The binder covered a largely helical surface of the DUF2493 domain-containing protein from Litoribacter ruber, where leucine, methionine and proline side chains lay among polar groups. The starting design was a 66-residue minibinder. All structures were computed, and each effect reported here reflects a prediction about the interface rather than a measurement.

Target sequence: MKTAIIGSANFRDWDAFKNSLIGLNISQIIINGDRGAARFAKRYAKINRLPLMHITHHKNLGQLEKSQNHLEIIDACECIVVFCNGSSSELSPIIQLARQMGKKISLVIV

Starting binder sequence: QVEFRQSPKTLKRLLKAAAASGFYSRSNLISLARDAERHFVENGLMSREEGEEWLRRTIRAIEEAQ

Backbone model:
């Protein structure tokens, strides 16, 4: 499955990241950004020789540009893996967009 | 200029879904629809008349989403 990896910037445990992906049938990694879970997803794709799609982001994005980025991520993926820490309310919009578009969702509580 | 990789049909579905989710500003989604219509017309994917109709229908879909 084409798999989007989204998560908080403070996720720093590489082994926990790898373990969370065990059992997933990943054909392509899709990321937005370069910190936390996205940084680990990029490393994972390199190690496992998976195609990587990096949806370009602009630092300090306004809400309009964030909305467009969410549309691009959800359009590109078949499933999404979200690394959240229980207080990541900023992830609710992309999770709900994924539900509305019928995408497979995996939540990883960290 | 804002570019769009999605077809007009796919983008309308995404904008409607975003509106229905309740987590995206409807004014921002309408602004994206206007940017998309301009992109589709300027790149020859639609005539000006087709673009106006697509935009009207897309704005209606955003406004009517639950």
């Amino acid at each position: 499955m084409k798999t989007a990896i989204i998560g908080s910037a403070n996720f720093r445990d590489w082994d926990a990241f790898k373990n969370s992906l065990i059992g997933l049938n990943i054909s392509q990694i899709i990321i937005n950004g370069d910190r936390g879970a996205a940084r680990f997803a990029k490393r994972y794709a390199k190690i496992n020789r998976l195609p990587l799609m990096h949806i370009t982001h602009h630092k300090n994005l306004g809400q309009l540009e964030k909305s467009q980025n969410h549309l691009e991520i959800i359009d590109a993926c078949e499933c999404i893996v979200v690394f959240c820490n229980g207080s990541s309310s900023e992830l609710s919009p992309i999770i709900q967009l994924a539900r509305q578009m019928g995408k497979k969702i995996s939540l990883v509580i960290v | 200029q804002v570019e769009f990789r999605q077809s007009p049909k796919t983008l309308k579905r995404l904008l409607k879904a975003a509106a229905a989710s309740g987590f995206y500003s409807r004014s921002n989604l309408i602004s994206l629809a206007r940017d998309a219509e301009r992109h589709f017309v300027e790149n020859g994917l639609m005539s000006r008349e087709e673009g106006e109709e697509w935009l009207r229908r897309t704005i209606r879909a955003i406004e009517e989403a639950q």

Each candidate was made by editing the template, meaning the best design up to that point. All edits were in the binder.

The first candidate carried Y24→H; relative to the template, predicted binding deteriorated sharply. In a binder loop, Y24 had rested against target S67, H70, P93 and L97, with hydrogen bonds to H70 and to the backbone of P93 and I94. With histidine, the binder could not be placed reliably. The smaller ring, lacking tyrosine's hydroxyl, probably could not both fill this site and reach its polar partners.

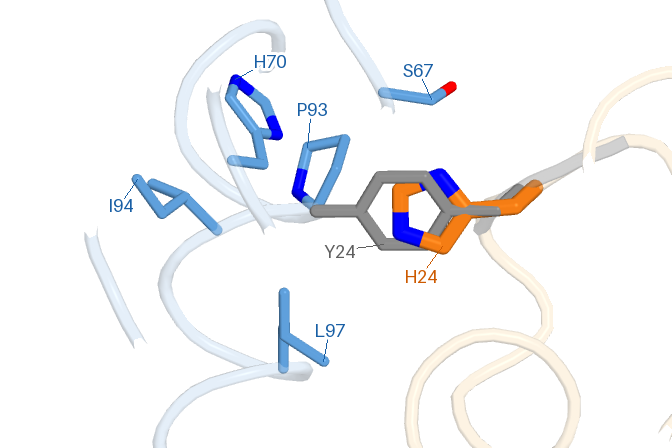
Y24→H laid onto the earlier design's pose, with the old side chain in gray, the new one in orange, and target S67, H70, P93, I94 and L97 in blue. These views use one predicted model apiece and draw its polar contacts as dashes; a bond that most other predictions lack is treated as absent in the text.

With R13→Y, computed binding went down steeply. The arginine, in the binder's first helix, had only grazed target M101, whereas the tyrosine packed against it. The contacts therefore did not explain the loss, and added packing was no guarantee of a better design.

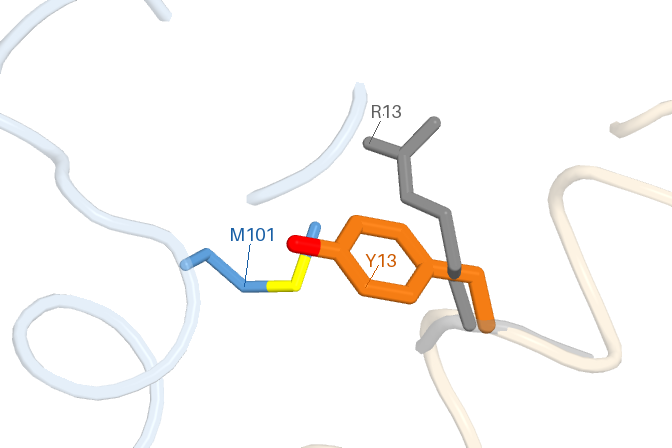
R13→Y beside target M101.

Modelled binding by the A20→P variant trailed far behind that of the template. A20, also in the first helix, had made marginal contact with target Q100, and the proline variant had no dependable placement on the target. Proline lacks the amide hydrogen needed for helical hydrogen bonding, so it may have distorted the helix next to binder S21 and the loop bearing F23 and Y24.

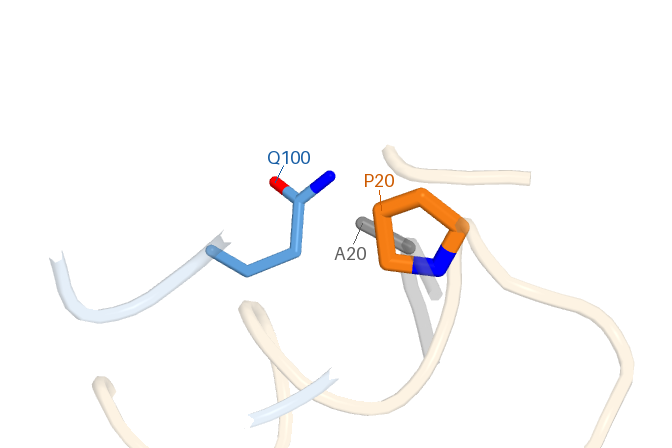
A20→P beside target Q100.

Given L32→W, predicted binding to the target dropped markedly. From the binder's second helix, L32 had nestled against target L64, S67 and Q68. No credible complex emerged with tryptophan, suggesting that the indole was too bulky for the space available.

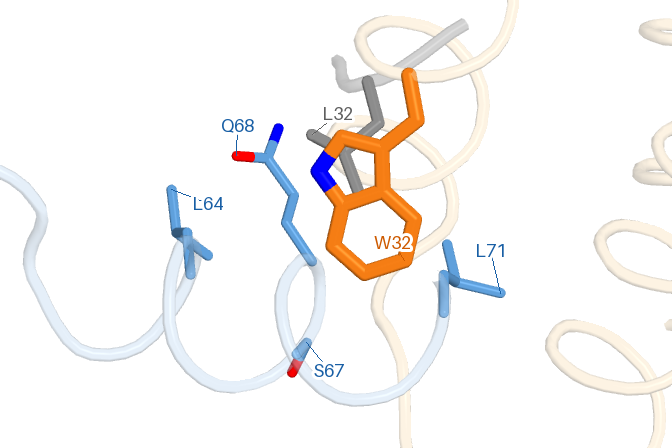
L32→W with target L64, S67, Q68 and L71.

What D35→V produced was tighter predicted binding, and this candidate became the template. The position lay in the second helix at the rim of the interface, where aspartate had brushed target L64 and valine now brushed target L61. Binder L32 gained packing against L61, while binder E3 lost its backbone hydrogen bond to target Q68. A nonpolar group plausibly suited these target leucines better than a charge did, although its direct contact was slight.

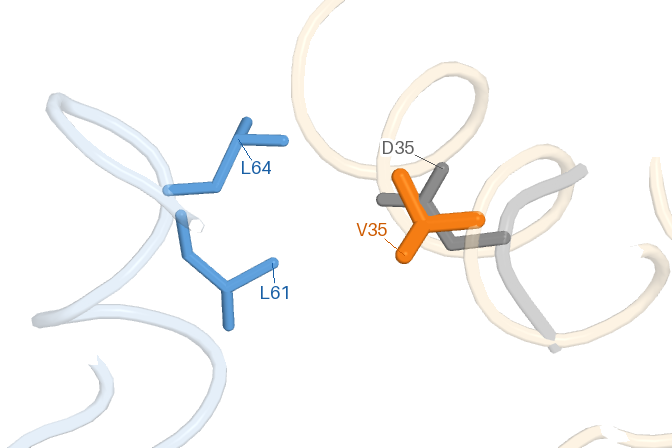
D35→V with target L61 and L64.

For E49→S, computed binding remained about the same as the template's, and the edit was not kept. Neither side chain at this position in the binder's third helix made a lasting contact with the target. Binder L32 lost its packing against target L61 at no evident cost, which suggested that this contact mattered little.

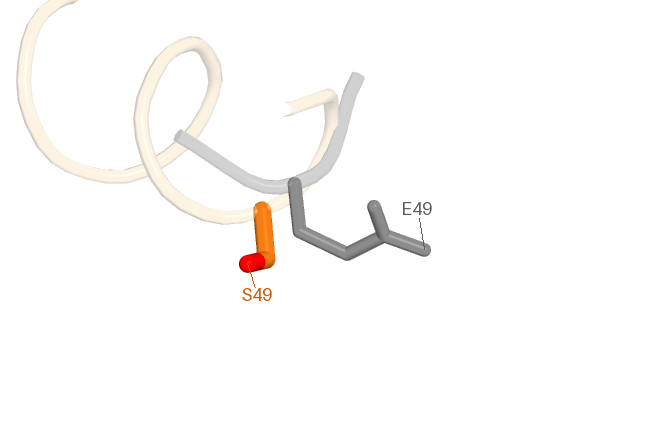
E49→S, with no target residue close enough to be drawn.

With L32→M, predicted binding went down substantially. Methionine still lay against target L64, S67 and Q68 but exchanged L61 for L71, and binder F4 lost its packing against target Q68. Hydrophobicity alone was apparently insufficient, perhaps because the longer, more flexible chain fitted less snugly than leucine's forked tip.

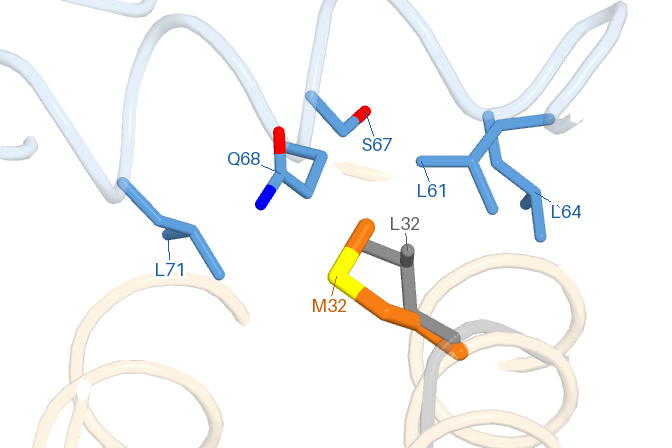
L32→M with target L61, L64, S67, Q68 and L71.

Modelled binding by the L32→N variant fell far short of the template's. Where leucine had engaged target L61, L64, S67 and Q68, asparagine left the binder without a well-defined position. Asparagine resembles leucine in outline, but burying its polar amide against the target leucines would probably be costly.

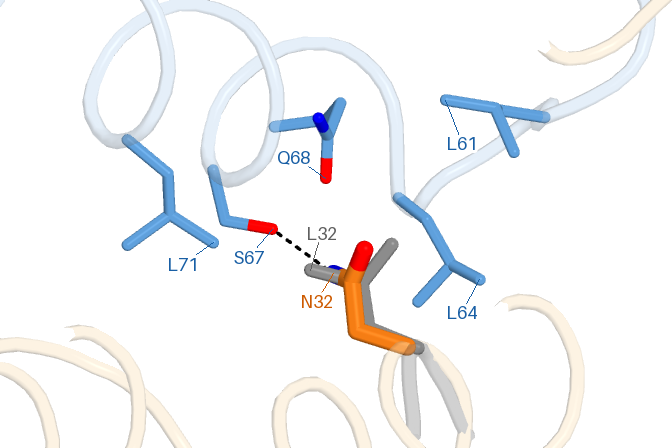
L32→N with target L61, L64, S67, Q68 and L71.

Given L32→T, expected binding dropped heavily. The arrangement of the complex was again uncertain, so no new contacts could be assigned. Threonine is shorter than leucine, partly polar and branched at the β-carbon, and it likely served both the packing and the helix less well.

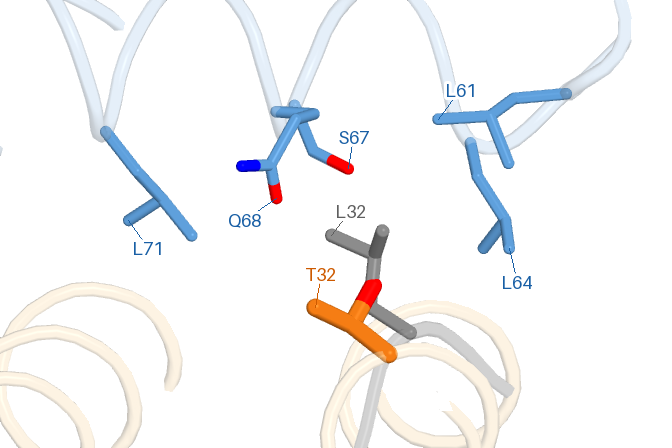
L32→T with target L61, L64, S67, Q68 and L71.

L14→Q produced much weaker predicted binding. From the binder's first helix, L14 had bridged target L71, D75 and M101, and the glutamine variant could not be positioned with confidence. A polar amide was presumably a poor partner for the leucine and methionine of this patch.

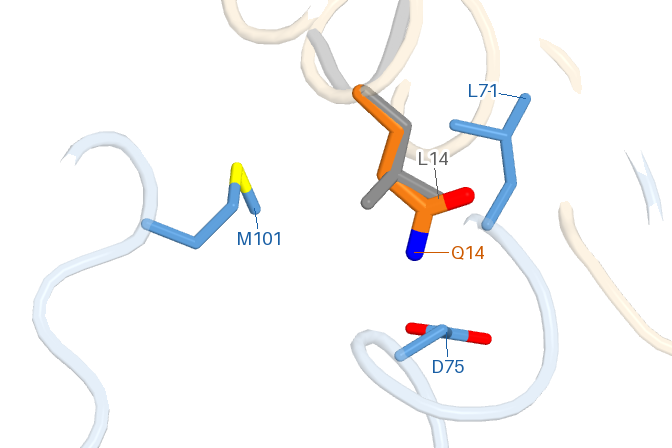
L14→Q laid onto the earlier design's pose, with target L71, D75 and M101.

For A20→R, computed binding persisted essentially unchanged, and the template was retained. Arginine packed against target Q100, which alanine had scarcely reached, while binder L32 lost its packing against target L61. The position thus had room for a long, charged side chain, consistent with proline having acted on the backbone.

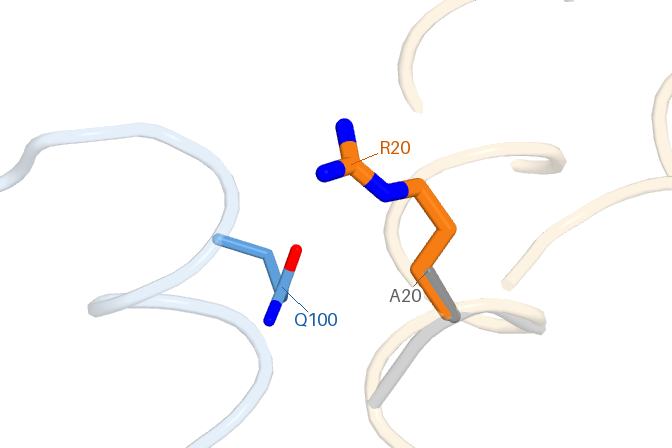
A20→R beside target Q100.

With L32→I, predicted binding went down. Isoleucine maintained packing against target L64 and S67 but gave up L61 and Q68. Because the two residues are isomers, the result pointed to shape: branching nearer the backbone seemed to leave less bulk where the target could meet it.

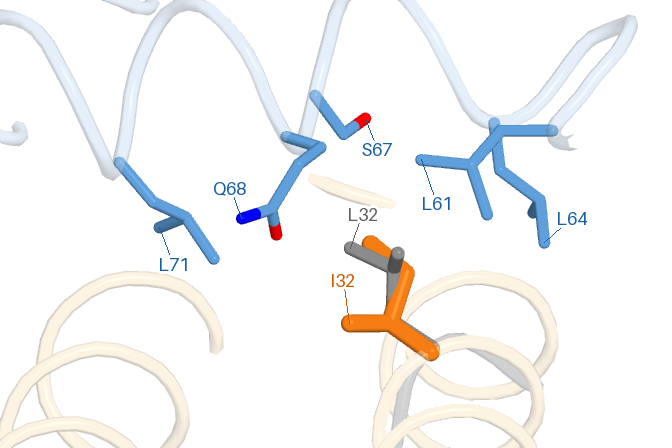
L32→I with target L61, L64, S67, Q68 and L71.

Modelled binding by the N28→D variant surpassed that of the template, and the edit was carried forward with D35→V. In the binder's second helix, aspartate preserved asparagine's packing against target L64 and added a hydrogen bond to target Q63. A carboxylate is a strong acceptor for a glutamine amide, so the gain may have come from adding a polar interaction with almost no change in size.

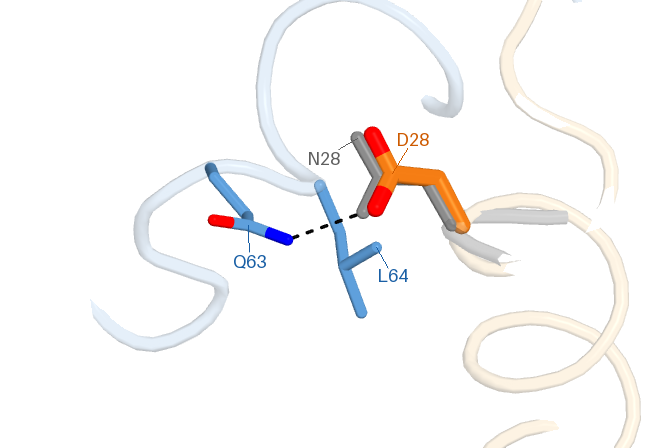
N28→D with target Q63 and L64.

Given L14→V, expected binding dropped sharply. Valine stayed against target L71 and M101 but no longer packed against D75, and binder Q6 lost its hydrogen bond to that same aspartate. Together with the glutamine result, this suggested that position 14 needed leucine's reach as well as its nonpolar character.

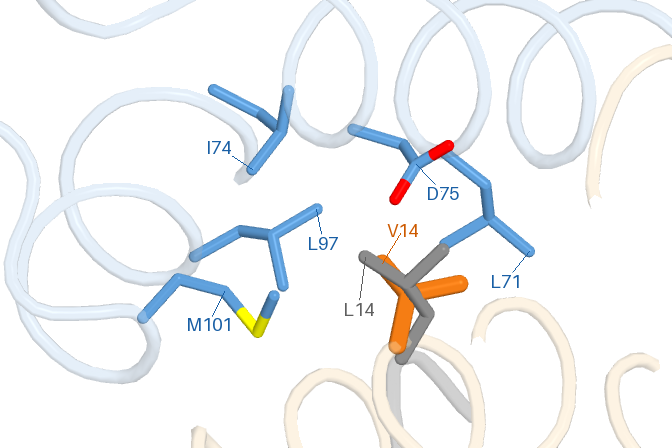
L14→V with target L71, I74, D75, L97 and M101.

Q6→M produced tighter predicted binding and joined the template. In the binder's N-terminal loop, glutamine had both packed against and hydrogen-bonded to target D75. Methionine gave up that bond but lay across target L71, E72 and D75. Nearby, binder Q1 and E3 gained backbone hydrogen bonds to target H58 and Q68, respectively, and binder V2 settled against H58. The flexible nonpolar side chain may have anchored the loop so that it could extend along the target.

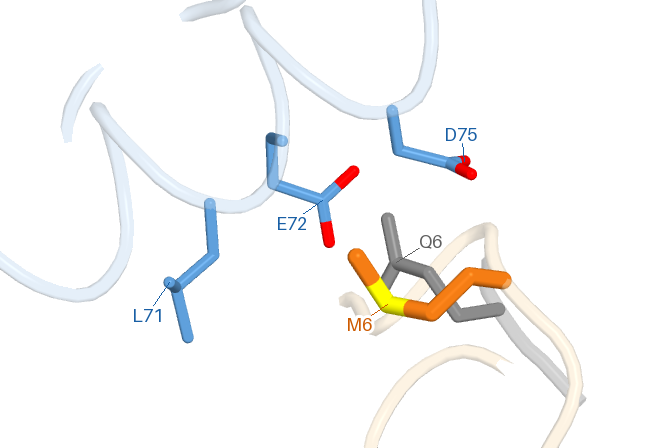
Q6→M with target L71, E72 and D75.

For L32→V, computed binding deteriorated greatly relative to the new template. There, leucine had contacted target L64, S67 and Q68, of which valine kept only L64. Binder Q1 and V2 also lost their hold on target H58, and binder R5 lost a backbone hydrogen bond to target E72. The short, β-branched side chain probably underfilled the site, with consequences extending to the N-terminal loop.

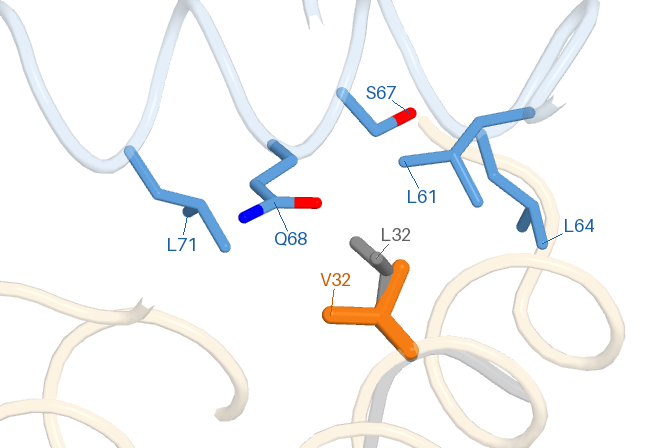
L32→V with target L61, L64, S67, Q68 and L71.

Predicted binding by the F23→Q variant trailed that of the template. F23, in the loop after the binder's first helix, had covered target S92, P93 and Q96. Glutamine still lay against P93 and Q96 and formed a hydrogen bond to S92, but the backbone hydrogen bonds from binder Q1, E3 and R5 to target H58, Q68 and E72, respectively, disappeared. Aromatic rings pack well against proline, and the new bond apparently did not compensate for the ring. Why the N-terminal loop loosened was unclear.

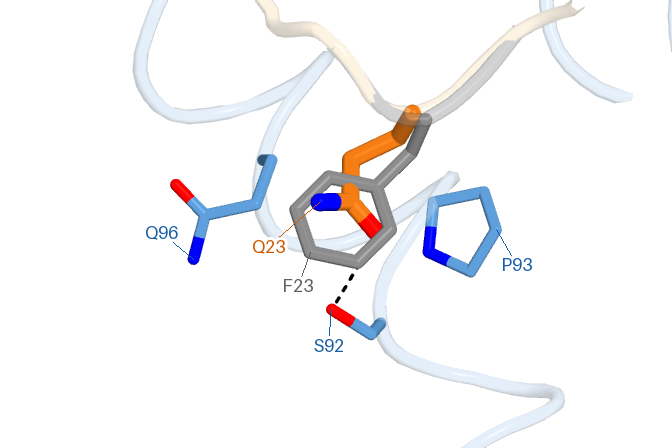
F23→Q with target S92, P93 and Q96.

The best design overall combined Q6→M, N28→D and D35→V. It was predicted to bind far better than the starting design, and its interface was modelled with confidence.

Final binder sequence: QVEFRMSPKTLKRLLKAAAASGFYSRSDLISLARVAERHFVENGLMSREEGEEWLRRTIRAIEEAQ

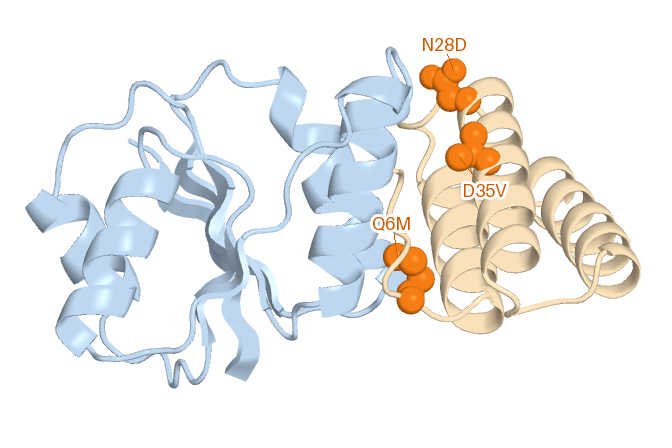
The whole final complex, with the target in pale blue, the binder in pale orange, and the side chains introduced by Q6→M, N28→D and D35→V as orange spheres.

Against this target, the predictions favored an interface carried by binder L14 on target L71, I74, D75 and M101, binder L32 on target L64, S67 and Q68, and the aromatic binder pair F23 and Y24 around target P93, with the tyrosine hydrogen-bonding to H70 and the target backbone. Around this core, they favored methionine at position 6 along target L71, E72 and D75, aspartate at 28 to pair with target Q63, and nonpolar valine over aspartate at 35 near target L61. They disfavored proline at 20, tyrosine at 13, histidine at 24, glutamine at 23, a polar or shorter residue at 14, and every replacement tried for L32, even close hydrophobic relatives. Arginine at 20 and serine at 49 were tolerated but offered no predicted advantage.